Student: The target is a putative Se/S carrier protein-like domain-containing protein from Gammaproteobacteria: MEEFLFLFHSTVGVVQTRKLLQASGVSFRVADIPRTLRGGCGLCIRLQCPPGTEQQWVLPGATQAIYRCEGEAFEQVAVYASSPG
The starting antibody Fv is: VH: EVQLLESGGGLVQPGGSLRLSCAASGFISDLDIMSWVRQAPGKGLEWVSSIRGIAILIYYADSVKGRFTISRDNSKNTLYLQMNSLRAEDTAVYYCARHRIPLSEDYPDFIVWGQGTTVTVSS VL: QAVLTQPASLSASPGASASLTCTLRSGIKVRRYLIYWYQQKPGSPPQYLLRYYSDSNKQQGSGVPSRFSGSKDASANAGILLISGLQSEDEADYYCMIDDAIMMVFGGGTKLTVL

The predicted pose of the binder on its target:
């Protein structure tokens, strides 16, 4: 299990993703974006899952980026455009 | 243990319509991803569409957008694919699949496939 | 550019080993993905073989012989299916797959011939 941080283009994406995670039993929390990161709507979701499984929580058009958390450091895993096009 | 059975395939003329069904014999969670995957004669596997019950997440391959509609009836434990404006290149065996992406590192079951139903689009 | 690239064909002798590759396009890294493998024989649906993320995060499909195993080659940006002790019944098409959100992304498949 590792921790991942999800950024969103808007608060709509935060709400949609929270509903999905609440039903899944995945450990998560909604939080302010850490000061070392900038982007999106000011809120993020931090969740715990097996590495390699974090992609399933992506909502195309809503998810902005995924970071793997290593203490206070963040490794970018993925970045997504705001329009699925 | 889940078993999937597709039906509704057949011969249809270009521009025609068919509705495929996939009946599940076991529990399908709202977290499960139900998918249609097709295989043209002599070709590889091509993802067509997926649906996840929670948040009603639906995605289509570019080749079928606007023509195909995936849906799910939880009361009947059945997945559907409505195919309109059919073309010759839609000729394939259509498989239904259930996909469970792991929530822990020791998940026993990931994908269950149906036996497939054949769609032939020919004049 | 295809997301997953597999060689179209591969041949090997009975009793030998076959190493089937699944190369991810530039811009995504095999290190970050679960790699799923399927076997398909003519006239039959695909059959799940195994998934591989790391040696501590992998699963063998039910009833799949231990001579089938997964690995990764990070320098080649590829997932690998190793089939050891090849038998004539291993002659089949083999597909790799990754998840993109909830979408299934397949490789083009490799036809394995056992001669």
């Amino acid at each position: 299990m590792e921790e991942f941080l999800f950024l969103f283009h808007s608060t709509v994406g935060v709400v949609q993703t929270r509903k999905l995670l609440q039903a899944s039993g995945v450990s998560f929390r909604v939080a302010d974006i850490p000061r070392t990161l900038r982007g999106g709507c000011g809120l993020c979701i931090r969740l715990q899952c097996p590495p390699g499984t974090e992609q399933q929580w992506v909502l195309p058009g809503a998810t902005q980026a995924i970071y793997r958390c290593e203490g206070e450091a963040f490794e970018q895993v993925a970045v997504y455009a705001s329009s699925p096009g | 243990e889940v078993q999937l059975l597709e039906s509704g395939g057949g011969l249809v003329q270009p521009g025609g319509s068919l509705r495929l069904s996939c009946a599940a014999s076991g529990f399908i969670s709202d977290l499960d991803i139900m998918s249609w995957v097709r295989q043209a004669p002599g070709k590889g596997l091509e993802w067509v569409s997926s649906i996840r019950g929670i948040a009603i997440l639906i995605y289509y391959a570019d080749s079928v957008k606007g023509r195909f509609t995936i849906s799910r009836d939880n009361s009947k434990n059945t997945l559907y694919l409505q195919m309109n404006s059919l073309r010759a290149e839609d000729t394939a065996v259509y498989y239904c699949a259930r996909h469970r992406i792991p929530l822990s590192e020791d998940y026993p079951d990931f994908i269950v496939w149906g036996q497939g139903t054949t769609v032939t689009v020919s004049s | 550019q295809a997301v997953l690239t597999q060689p179209a064909s591969l041949s090997a002798s009975p009793g030998a080993s076959a190493s089937l590759t699944c190369t991810l396009r530039s811009g995504i890294k095999v290190r970050r993905y679960l790699i799923y493998w399927y076997q398909q024989k003519p006239g039959s649906p695909p059959q799940y073989l195994l998934r591989y993320y790391s040696d501590s995060n992998k699963q063998q499909g039910s009833g799949v012989p231990s001579r089938f195993s997964g690995s990764k080659d990070a320098s080649a940006n590829a997932g690998i299916l190793l089939i050891s002790g090849l038998q004539s019944e291993d002659e089949a098409d083999y597909y790799c797959m990754i998840d993109d959100a909830i979408m299934m992304v397949f490789g083009g498949g490799t036809k394995l011939t056992v001669l």
How does it sit, numbering each chain sequentially and marking antibody residues VH or VL?

Tutor: VH Ile101, VH Pro102 and VH Leu103 cover the target helix bearing Thr53, Gln56 and Trp57, and VH Arg52 hydrogen-bonds to Gln56. VL Tyr53 rests on the target's Pro51 and Gly52, while VL Arg31 and VL Arg32 lie near its like-charged Arg68. All structures and outcomes here are computed predictions, unverified by measurement.

Student: How does VH Ile101Val + VH Glu105Pro affect the thermodynamic favourability of binding?

Tutor: It is predicted to fall sharply. VH Val101 loses target Thr53, VH Pro105 only grazes Pro50, and two hydrogen bonds to Gln56 disappear. Proline may distort the loop.

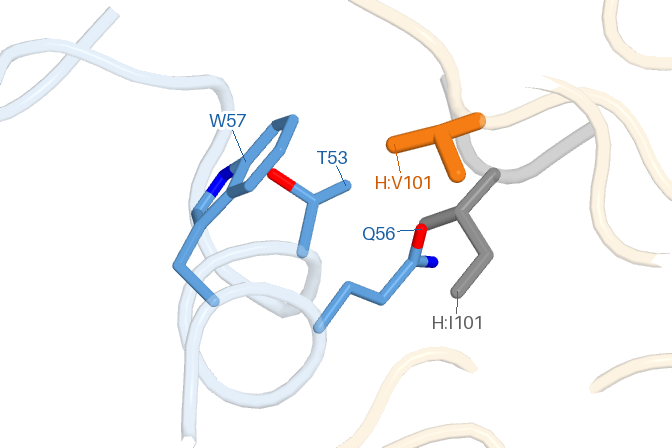
VH Ile101Val (old side chain gray, new orange) near target Thr53, Gln56 and Trp57 (blue). The close-ups each come from a single predicted structure, whose polar contacts are dashed; some don't hold up in repeat predictions, and the text doesn't count them.

Student: Would the VH Arg52Gly + VL Arg32Asp mutant bind more weakly than the start, or more strongly?

Tutor: Far more weakly, the prediction suggests. No reliable pose emerges to explain it, though glycine necessarily removes the side chain that bonds to target Gln56.

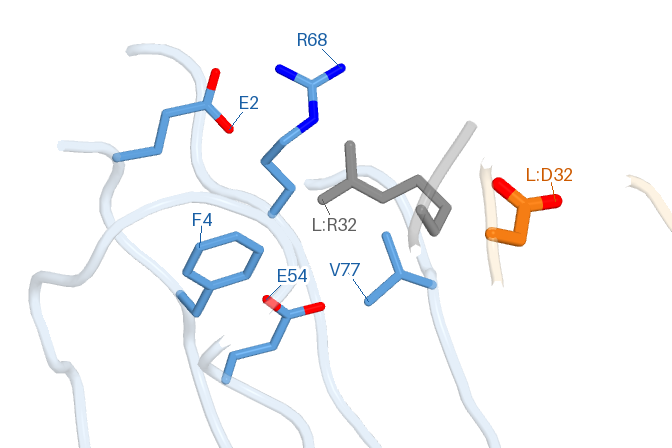
VL Arg32Asp near target Glu54, Arg68 and Val77.

Student: Is VH Ile101Val + VL Arg32Tyr harmful or helpful to the complex?

Tutor: Helpful, as modelled, and it becomes the best design so far. VH Val101 keeps target Thr53 and Gln56. VL Tyr32 retains Val77, hydrogen-bonds to Glu75 and removes a positive charge beside Arg68. Less repulsion plausibly helps, though neither mutation is tested alone.

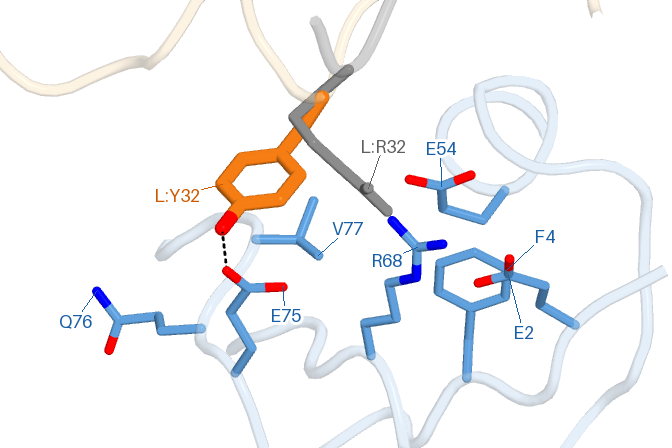
VL Arg32Tyr near target Arg68, Glu75 and Val77.

Student: Will the target be bound less tightly after VH Val101Gln + VL Tyr32Trp + VL Asn57Ile?

Tutor: Yes, much less tightly by prediction, with no dependable pose. The mutations remove the groups bonding to target Glu75 and the Pro51 backbone, and make a packing residue polar. Any of these could matter.

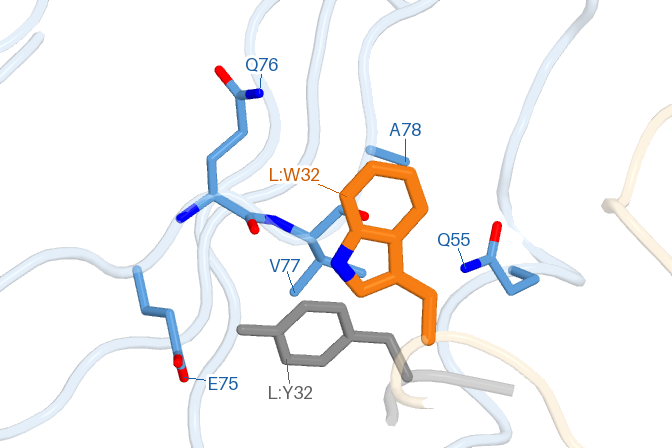
VL Tyr32Trp, laid onto the earlier pose, near target Glu75 and Val77.

Student: What happens to the favourability of binding with VH Ile54Phe + VH Ser104Leu + VL Tyr33Leu?

Tutor: Computed favourability drops steeply. VH Phe54 reaches target Leu20, but VH Leu57 loses it, and VH Arg52 loses Gln56 and Trp57. The ring may crowd its neighbours. VH Leu104 stays peripheral, and VL Leu33 loosens from target Gln55.

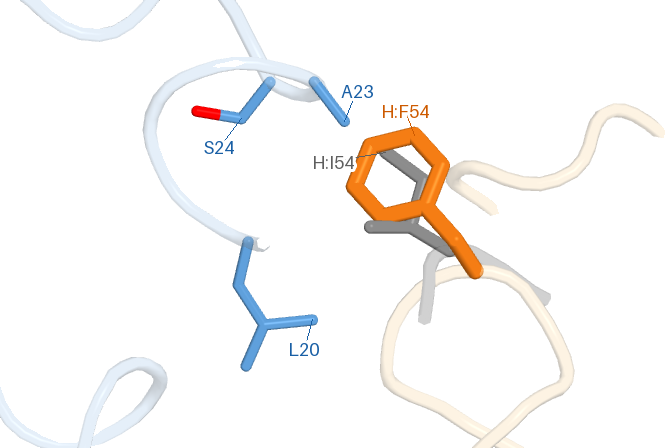
VH Ile54Phe near target Leu20, Ala23 and Ser24.

Student: Would VH Leu31Ile + VL Tyr33Leu + VL Asp100His weaken binding or strengthen it?

Tutor: Probably neither; predicted binding is roughly equal, so these are not kept. VH Ile31 and VL Leu33 preserve contact with target Ser24 and Gln55, and VL His100 settles against Tyr80, without evident net benefit.

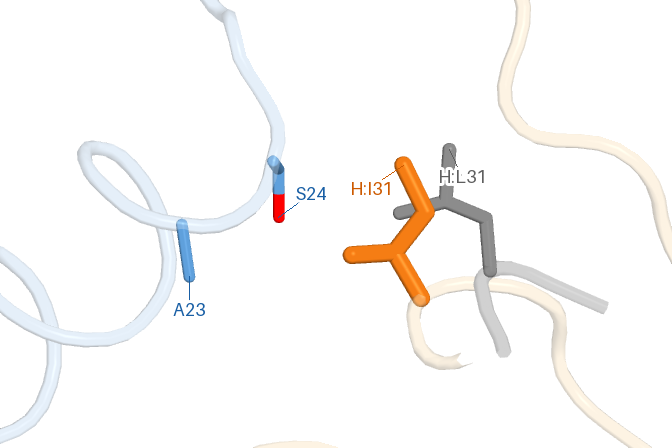
VH Leu31Ile near target Ala23 and Ser24.

Student: Does VH Ile54Asn + VL Ala101Pro harm or help the complex?

Tutor: It is predicted to harm it badly, leaving the pose uncertain. Polar asparagine may suit the packing against target Ala23 and Ser24 poorly, and proline may reshape the loop beside Val58 and Pro60.

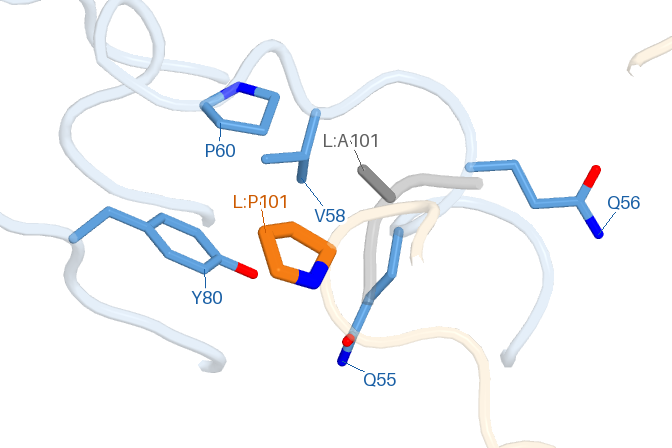
VL Ala101Pro near target Gln55, Val58 and Pro60.

Student: Will the hold be looser after VH Leu31Ile + VH Arg100Glu + VL Asp99Ala?

Tutor: No, it is modelled as tighter, making this the best design so far. VH Ile31 now meets target Leu20 and Trp57 besides Ser24. VH Glu100 bonds through its backbone to Gln56, where arginine had no stable contact, and VH Arg52 gains a bond to Gln56's backbone. VL Ala99 remains marginal. The VH loops may seat better, but no single mutation can take the credit.

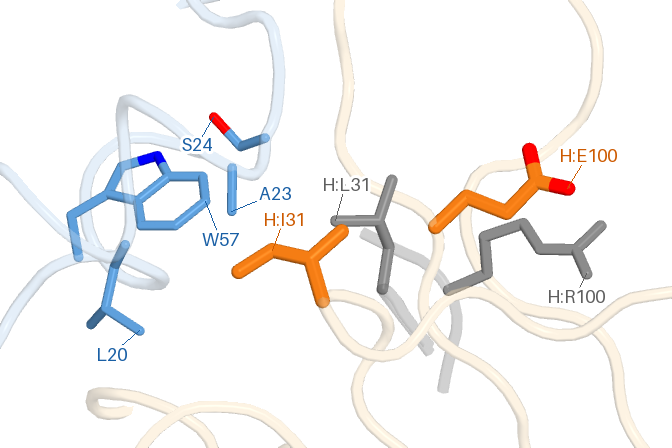
VH Leu31Ile + VH Arg100Glu near target Leu20, Ser24 and Trp57.

Student: How does VH Pro102Ile + VL Tyr33Arg affect favourability?

Tutor: It goes down in the prediction. VL Arg33 leans on target Gln55. VH Ile102 gives up Pro50 and bonds through its backbone to Gln56, while VH Glu100 and VH Ile33 lose that residue, apparently a poor exchange.

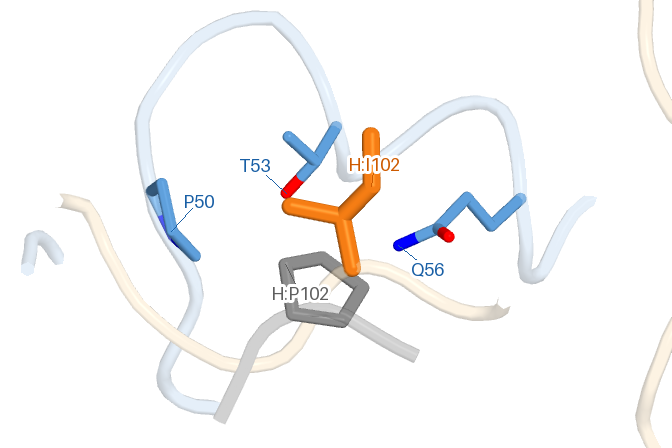
VH Pro102Ile near target Pro50, Thr53 and Gln56.

Student: Would VH Pro102Ile + VL Tyr33Arg + VL Met103Ile bind more weakly than the best design so far, or more strongly?

Tutor: More weakly, as computed. VL position 103 makes no lasting target contact with either side chain, and the same exchange around Gln56 recurs.

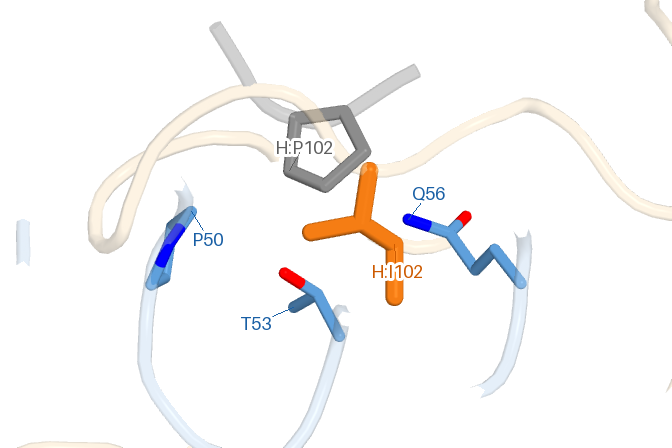
VH Pro102Ile in this mutant, with target Pro50, Thr53 and Gln56.

Student: Is VL Tyr33Arg + VL Asp100Gln harmful or helpful?

Tutor: Helpful, by prediction, and both carry forward. Both positions only skim target Gln55 before and after, with VL Arg33 also brushing Tyr80, so the contacts do not explain the gain.

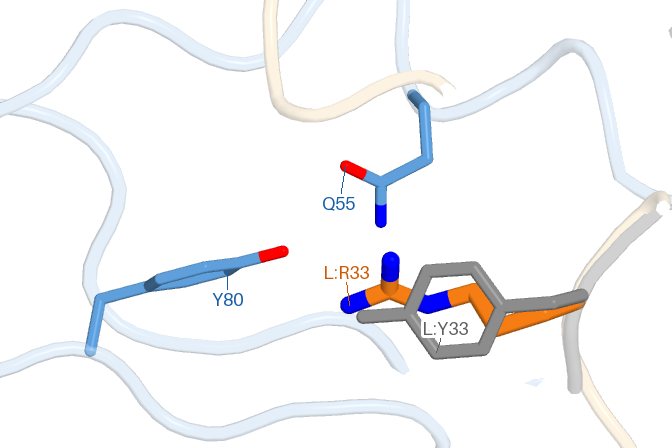
VL Tyr33Arg near target Gln55 and Tyr80.

Student: Will the target be held less tightly after VH Pro102Ile + VH Phe110Arg?

Tutor: Yes, looser binding is expected. VH Arg110 loses phenylalanine's faint contact with target Gln56. Again VH Ile102 leaves Pro50 and VH Glu100 loses its bond. The repetition suggests proline holds this loop in a useful shape.

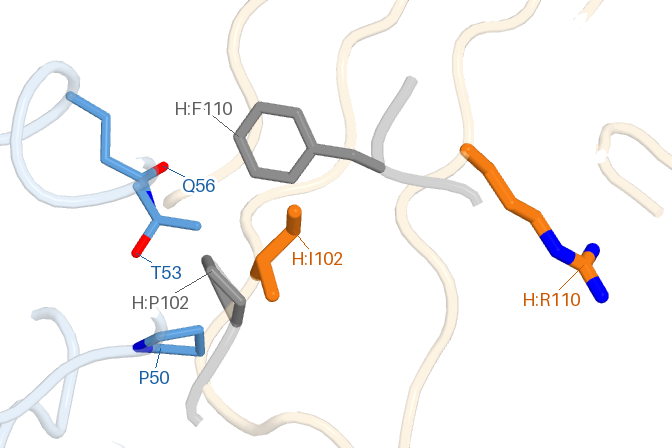
VH Pro102Ile + VH Phe110Arg near target Pro50, Thr53 and Gln56.

Student: How does favourability respond to VH Arg52Lys + VH Ser104Met?

Tutor: It is predicted to decline. VH Met104 stays peripheral. VH Lys52 keeps the charge but loses the bond to target Gln56's backbone and the packing on Trp57, suggesting that arginine's flat, hydrogen-bonding tip matters.

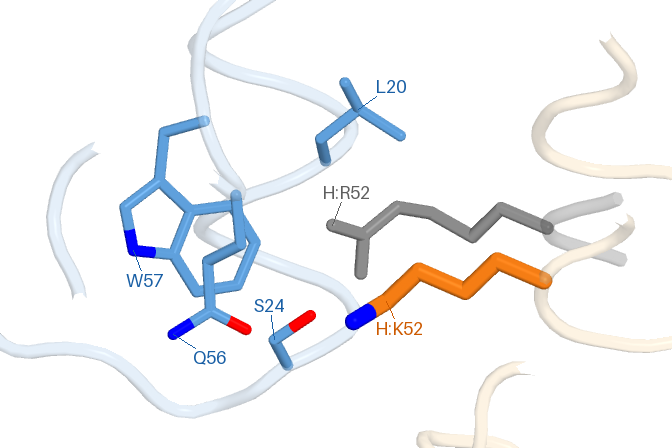
VH Arg52Lys near target Ser24, Gln56 and Trp57.

Student: Would binding be weaker or stronger with VH Ile31Gly + VL Tyr53Val?

Tutor: Much weaker, as modelled. Glycine abandons target Ser24 and Trp57, and valine scarcely reaches Pro51 and Gly52. Both side chains are probably too small to cover those surfaces.

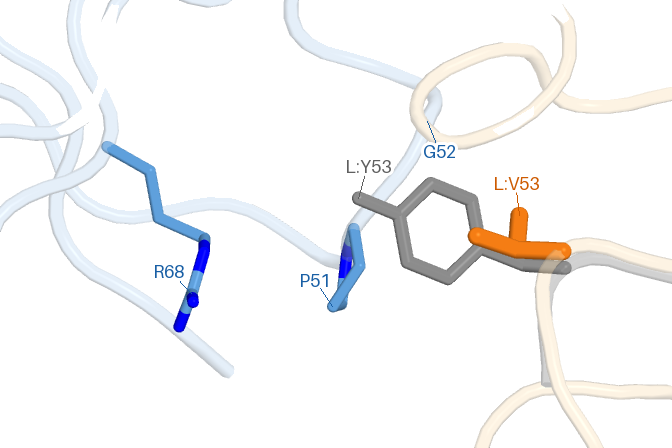
VL Tyr53Val near target Pro51 and Gly52.

Student: Does VH Ile54Tyr + VH Val101Ile harm the complex or help it?

Tutor: Neither; it is predicted to be roughly neutral and is not kept. VH Ile101 adds target Ser24 to its Trp57 contact, while VH Tyr54 loses a slight touch on Leu20 and Ala23.

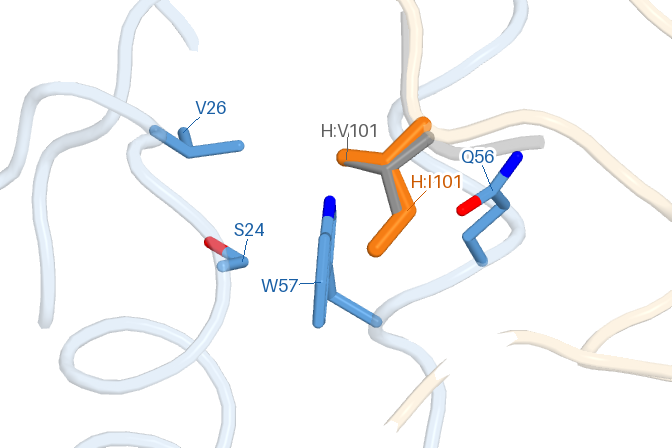
VH Val101Ile near target Ser24 and Trp57.

Student: Which design is best overall?

Tutor: The one carrying VH Leu31Ile + VH Arg100Glu + VH Ile101Val + VL Arg32Tyr + VL Tyr33Arg + VL Asp99Ala + VL Asp100Gln, predicted to bind far better than the start: VH: EVQLLESGGGLVQPGGSLRLSCAASGFISDIDIMSWVRQAPGKGLEWVSSIRGIAILIYYADSVKGRFTISRDNSKNTLYLQMNSLRAEDTAVYYCARHEVPLSEDYPDFIVWGQGTTVTVSS VL: QAVLTQPASLSASPGASASLTCTLRSGIKVRYRLIYWYQQKPGSPPQYLLRYYSDSNKQQGSGVPSRFSGSKDASANAGILLISGLQSEDEADYYCMIAQAIMMVFGGGTKLTVL

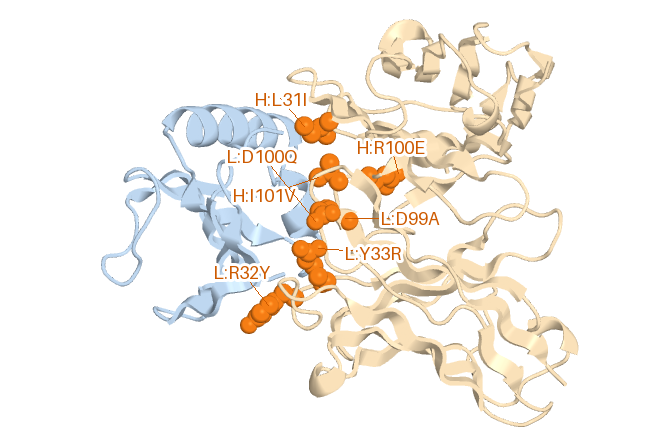
The final complex, with the target pale blue, the antibody pale orange and mutated side chains as orange spheres.

Student: What does this target want from a binder?

Tutor: The predictions favour surrounding target Gln56 and Trp57 with arginine at VH 52, a backbone hydrogen bond from VH 100, and branched hydrophobic side chains at VH 31, VH 33 and VH 101. The target's Pro50 to Thr53 stretch suits proline at VH 102 and tyrosine at VL 53. Target Glu75 takes a salt bridge from VL Arg31 and a hydrogen bond from neutral VL Tyr32, while small VL Ala101 fits against Val58 and Pro60.

They disfavour shrinking VH 31 or VL 53, replacing VH Arg52 or VH Pro102, and putting proline at VH 105 or VL 101, though each warning is inferred from combined mutations.